# Side-chain changes in a minibinder against a Shinella response regulator

The starting design was a helical minibinder of 72 residues, modelled against a response regulator from Shinella. It rested on the target mainly through its third helix, with a smaller contribution from the first.

Target sequence: MRKVLVVEDEVLIRLTLVDALHEAGFDVLDTGSAEHAIEIINAQTIHLLFTDIQLPGKLTGLDLAHRVFERFPDAGIIVASGRIQPMSTDLPPAAKFFSKPFGFDEIIACFKGMNRP

Starting binder sequence: SAEREALLEIAIDYVNSMLARHPASPELRRKGDAVRAAVEEARRNPGSSLEGVTRAFMEFRAELFREHPELQ

This is the structural model for those sequences.
């Protein structure tokens, strides 16, 4: 079962997305904090990342996306934002971007289509 | 359930707080009404997904930040 890390500081969005991913058959870890997300990334294998770009503190979801890519090069990565789409050079290879508001079915379908180790 | 109701209250409280604190266009007020309507629908249908509430909530926030960029 593939493990998804969901990083989203808004609790309504985060917990609702977590529930949808559980229903779709993923094993889900979640946090509202980039710093806690780094601890999770360092402590265990993740196969998929969903992260908002804007997170409280010093680190962004782009920082997290790059950290996941460095540690798990085959991991699927989704980055989301309510702001202007990032340049493709701001993202790790093969990462996907979704603007808010997004459909949960779109996120789930995207993750199911990503090749995983 | 208590967790489900707490999430619905988060959506309502956010909309009410932002509309009380910031000038709002008719469009922002309409999106706030959409959040409230989605919450009422979710309350009428226990066990249903909260995806509709969350999407309405994201749409409200998107419009709020468009009108008040300093809040992002």
């Amino acid at each position: 079962m593939r493990k998804v890390l969901v990083v989203e500081d808004e609790v309504l969005i985060r917990l609702t997305l977590v529930d949808a991913l559980h229903e779709a058959g993923f094993d889900v870890l979640d946090t509202g904090s980039a710093e806690h997300a780094i601890e999770i990334i360092n402590a265990q294998t993740i196969h998929l990342l969903f992260t908002d770009i804007q997170l409280p503190g010093k680190l962004t979801g782009l920082d997290l996306a790059h950290r996941v890519f460095e540690r798990f090069p085959d991991a699927g990565i989704i980055v989301a934002s309510g702001r202007i789409q990032p340049m493709s050079t701001d993202l790790p290879p093969a990462a996907k971007f979704f603007s808010k508001p997004f459909g949960f079915d779109e996120i789930i379908a995207c993750f199911k289509g990503m090749n995983r180790p | 359930s208590a967790e489900r109701e707490a999430l619905l209250e988060i959506a309502i409280d956010y909309v009410n707080s932002m509309l009380a604190r910031h000038p709002a266009s008719p469009e922002l007020r309409r999106k706030g009404d959409a959040v409230r309507a989605a919450v009422e629908e979710a309350r009428r249908n226990p066990g249903s997904s909260l995806e509709g509430v969350t999407r309405a909530f994201m749409e409200f926030r998107a419009e709020l930040f468009r009108e008040h960029p300093e809040l992002q």

Along helix 3, binder T54, F57 and M58 covered a largely nonpolar surface that included target L12, I13, T16, P101, F102 and F104. Binder T54 also formed a hydrogen bond to target T16, and binder R61 made a salt bridge with target E10. From helix 1, binder L7 lay against target L12 and L15. All structures and outcomes described here came from computation, and none was measured.

1. The change A11→V in binder helix 1 made predicted affinity fall sharply. Alanine had only grazed target L12, and valine did the same. Elsewhere, binder T54 gained contact with target L12, while binder L7 lost it and binder F57 lost contact with target E10. The branched side chain may have disturbed how the helices sat, and the starting design remained the incumbent.

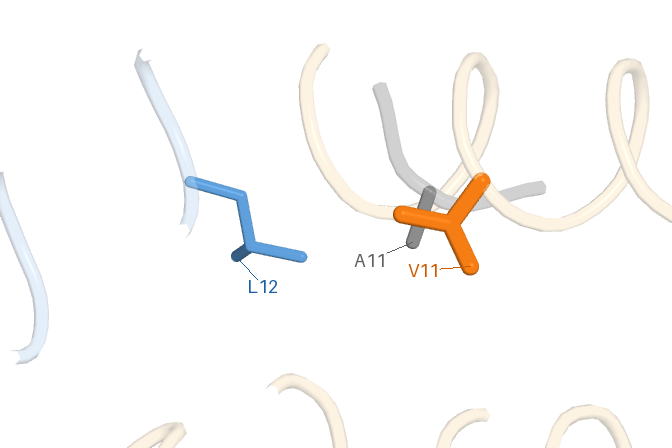
Binder A11→V beside target L12, with the old side chain in gray, the new one in orange and the target residue in blue. These views use one predicted model apiece and draw its polar contacts as dashes; some don't hold up in repeat predictions, and the text doesn't count them.

2. With E51→Y in helix 3, predicted affinity was essentially unchanged. The glutamate had rested against target F104, close to the like charge of target D105. Tyrosine removed that pairing, kept the F104 contact and reached target T16 and A20. These apparently favorable differences brought no net gain, and the change was not kept.

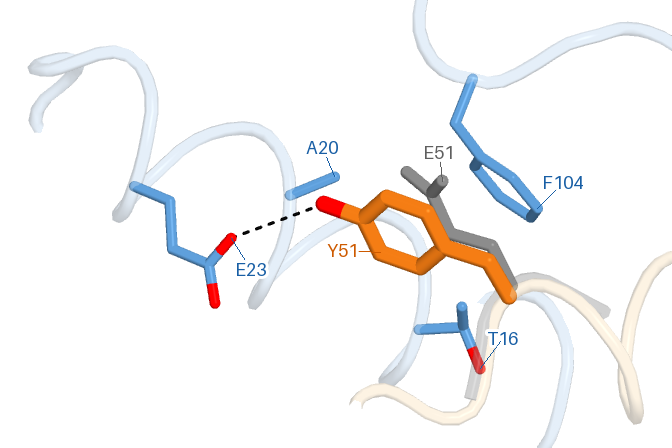
Binder E51→Y with target T16, A20, E23 and F104.

3. Predicted affinity fell steeply with F57→R in helix 3. The phenylalanine ring had lain across target E10, L12 and I13. Arginine retained only L12 of these and formed a hydrogen bond to target T16. A charged group was probably a poor match for this largely nonpolar patch, despite the new bond, and the variant was dropped.

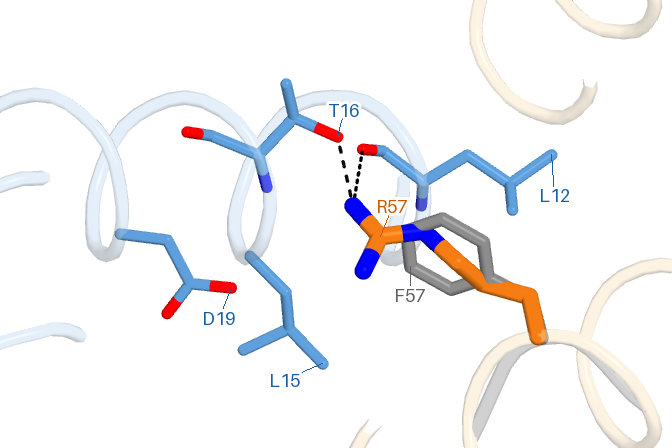
Binder F57→R, with the old binder laid onto the new pose, near target L12, L15, T16 and D19.

4. The helix 1 variant I12→L left predicted affinity about level. Neither side chain made a steady contact with the target, consistent with a conservative swap outside the interface. Binder T54 picked up a contact with target L12, but the incumbent stood.

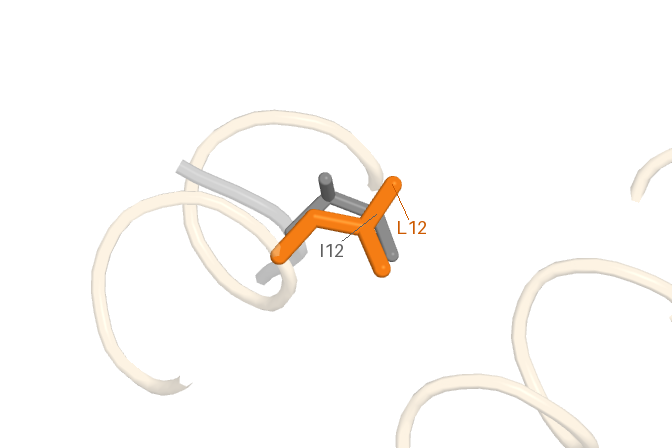
Binder I12→L, with no target residue near enough to be drawn.

5. Predicted affinity rose with E51→I, and this variant became the incumbent. Isoleucine kept the contact with target F104 and no longer placed a negative charge near target D105. Tyrosine had also removed that charge without benefit, so relief of repulsion was unlikely to be the whole explanation. A compact aliphatic side chain may have fitted better against the target's aromatic ring.

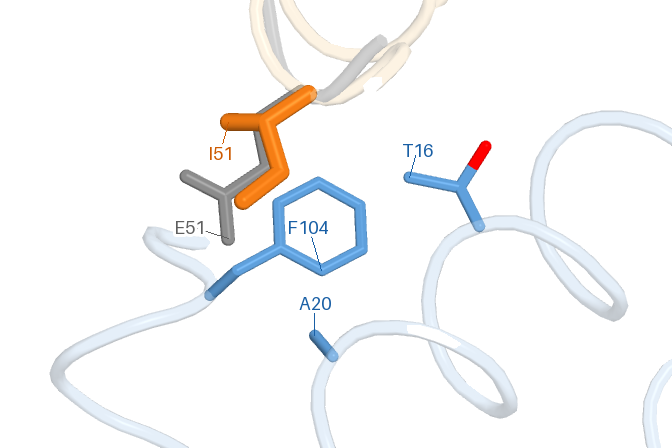
Binder E51→I with target T16, A20 and F104.

6. On the incumbent carrying I51, F57→L caused a large fall in predicted affinity. Where the ring had covered target E10, L12 and I13, leucine only brushed E10 and L12. New contacts from binder I10 to target V11 and from binder R55 to target F104 did not compensate. Hydrophobic character alone appeared insufficient at this position, and phenylalanine was retained.

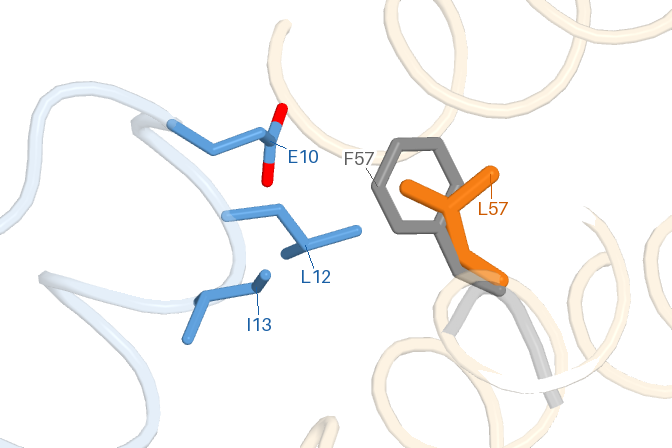
Binder F57→L with target E10, L12 and I13.

7. The change L50→A, in the binder loop before helix 3, lowered predicted affinity markedly. Leucine had made only glancing contact with target L12 and T16. Alanine had no steady contact, and the binder shifted on the target. The leucine may therefore have mattered for seating helix 3 more than its light contacts suggested, and it stayed in place.

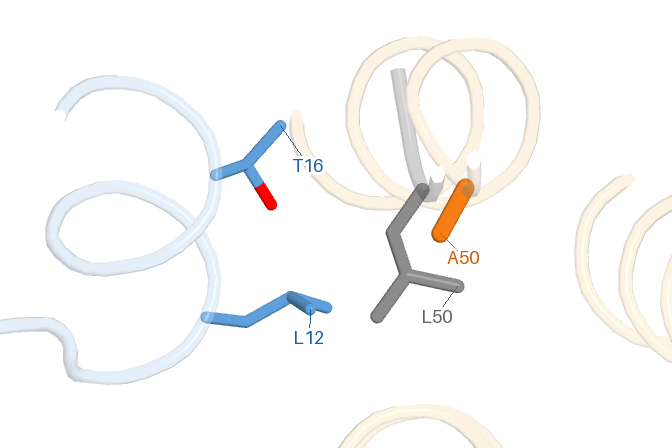
Binder L50→A with target L12 and T16.

8. Predicted affinity held roughly steady with F57→S. Serine gave up the ring's contacts with target E10 and I13 and only skimmed target L12. The contacts did not explain why this loss was tolerated when leucine had fared so poorly, and the result argued against a strict need for bulk here. The incumbent was unchanged.

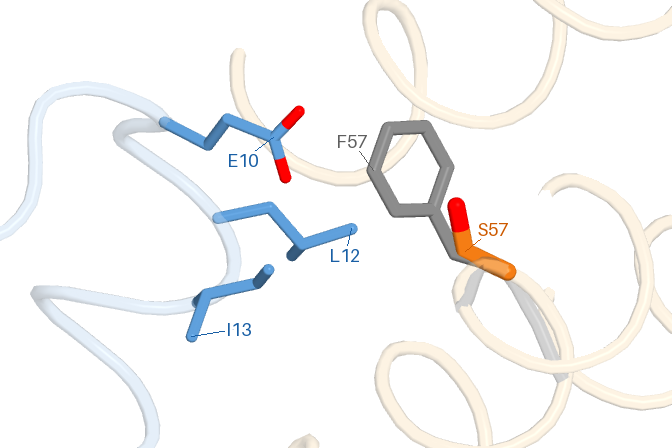
Binder F57→S with target E10, L12 and I13.

9. With F57→Y, predicted affinity rose. Tyrosine preserved the ring's contacts with target L12 and I13 and added a hydrogen bond to target E10, against which binder R61 now also rested. The gain plausibly came from covering the nonpolar patch while offering a hydroxyl to the carboxylate at its edge. This variant, carrying I51 and Y57, became the incumbent.

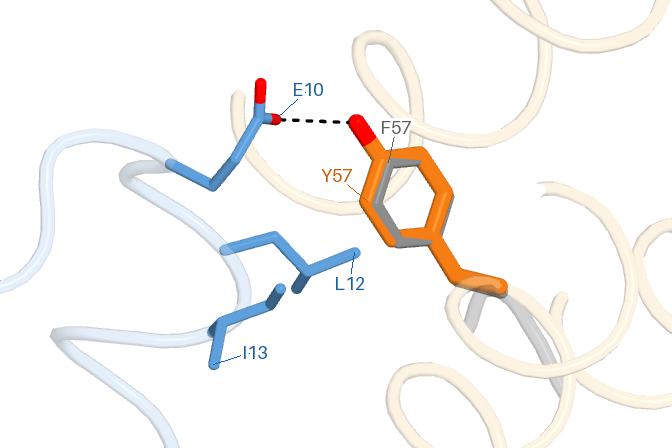
Binder F57→Y with target E10, L12 and I13.

10. Repeated on the new incumbent, I12→L made no appreciable difference to predicted affinity. Binder position 12 again lacked a steady target contact with either side chain. A hydrogen bond appeared far along the chain, between binder Q72 and target R83, without evident benefit, and the change was not adopted.

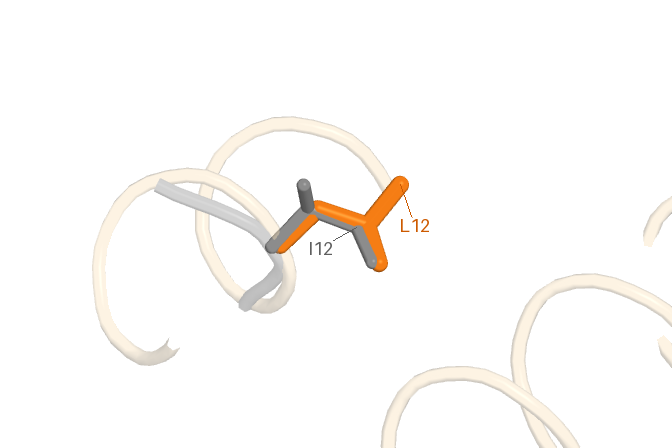
Binder I12→L, with no target residue within drawing range.

11. A large fall in predicted affinity followed Y57→Q. Glutamine stayed against target L12 but lost both the contact with target I13 and the hydrogen bond to target E10. Although an amide can donate hydrogen bonds, this flexible side chain apparently could not reproduce the reach and geometry of tyrosine. The incumbent kept Y57.

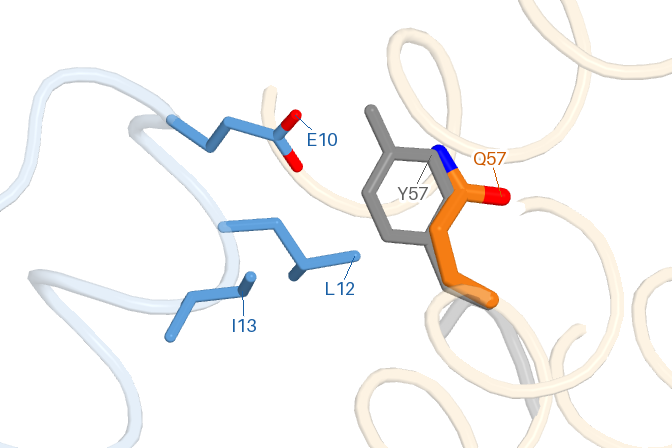
Binder Y57→Q with target E10, L12 and I13.

12. The charge reversal R61→E in helix 3 left predicted affinity about where it was. Arginine's salt bridge with target E10 gave way to two neighboring negative charges, while binder Y57 made additional contact with E10. That contact may have offset the loss, or the salt bridge may have contributed little, as is common for pairs exposed to water. The change was not carried forward.

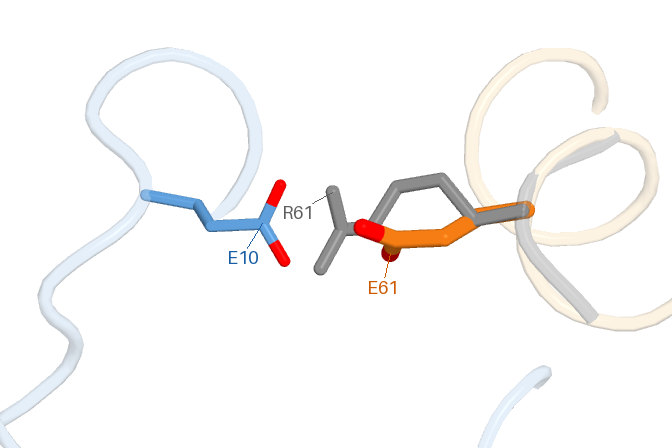
Binder R61→E with target E10.

13. Predicted affinity dropped far below the incumbent's with M58→R in helix 3. Methionine had nestled among target I13, K100, P101, F102 and F104. In the variant, the binder adopted a different pose, with arginine against target V11. The mostly nonpolar site, bordered by a lysine, probably could not accommodate a positive charge, and methionine was retained.

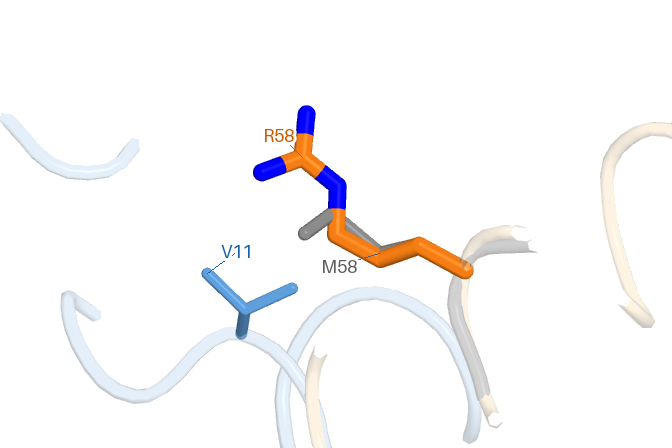
Binder M58→R, with the old binder laid onto the new pose, near target V11.

14. The helix 1 change L7→F produced a steep fall in predicted affinity. Leucine had contacted target V11, L12 and L15, whereas phenylalanine met only the latter two. Binder I10 gained contact with target L12, but binder T54 lost it, and binder Y57 came away from target I13. The larger ring seemed to unsettle the fit of helix 3, and the variant was set aside.

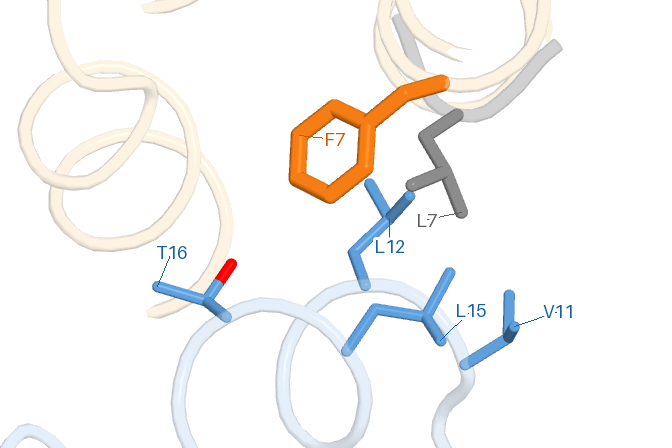
Binder L7→F with target V11, L12, L15 and T16.

15. Predicted affinity fell with the loop change L50→V. Of leucine's light contacts with target L12 and T16, valine kept only the latter. Binder L7 also lost target V11, although binder Q72 gained a hydrogen bond to target R83. Together with the alanine result, this suggested that leucine's length helped position the binder, and the incumbent stood.

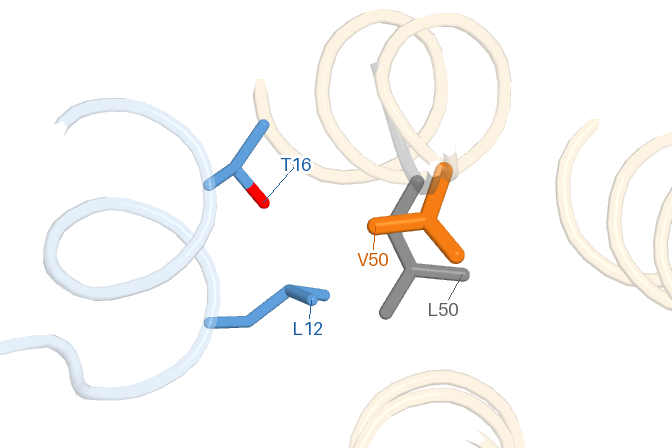
Binder L50→V with target L12 and T16.

16. With R55→H in helix 3, predicted affinity scarcely moved. Arginine had leaned on target F104, and histidine leaned on target P101 instead, while binder Q72 formed a hydrogen bond to target R83. One modest contact appeared to substitute for another, and the change was not kept.

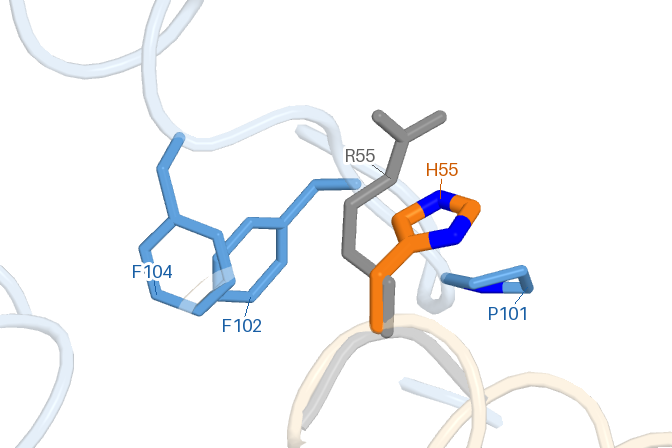
Binder R55→H with target P101, F102 and F104.

The best design overall was E51→I/F57→Y. Its predicted affinity was far above that of the starting design, and its interface was modelled with confidence.

Final binder sequence: SAEREALLEIAIDYVNSMLARHPASPELRRKGDAVRAAVEEARRNPGSSLIGVTRAYMEFRAELFREHPELQ

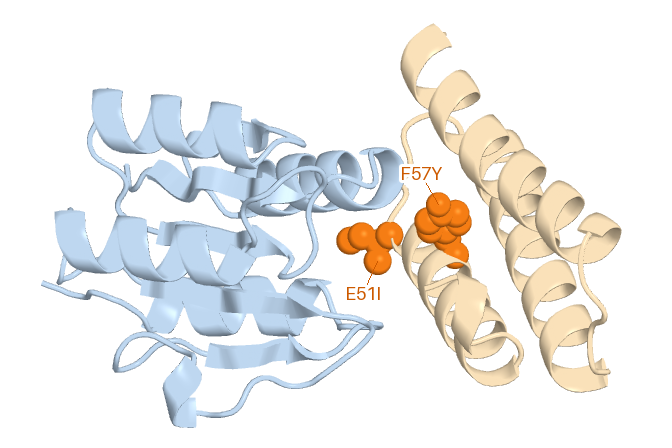
The whole final complex, with the target in pale blue, the binder in pale orange and the side chains changed by E51→I/F57→Y as orange spheres.

For this target, the predictions favored a binder that laid helix 3 across the nonpolar surface of target L12, I13, P101, F102 and F104, with hydrogen bonds to target E10 and T16. Tyrosine was preferred at binder position 57, where it combined nonpolar contact with the bond to target E10. Isoleucine was preferred at binder position 51, beside target F104, and the flexible, uncharged binder M58 suited the site between target I13 and the K100–F102 loop. Leucines at binder positions 7 and 50 appeared to support this arrangement. Binder T54 was central and supplied the bond to target T16, although it was never varied.

The predictions disfavored arginine at binder positions 57 and 58, the larger side chains tried at 7 and 11, and shorter ones at 50. Leucine and glutamine also fared poorly at 57, although serine's parity with phenylalanine meant that no simple size rule applied there. The changes tried at binder positions 12, 55 and 61 made little difference, even when a salt bridge was lost.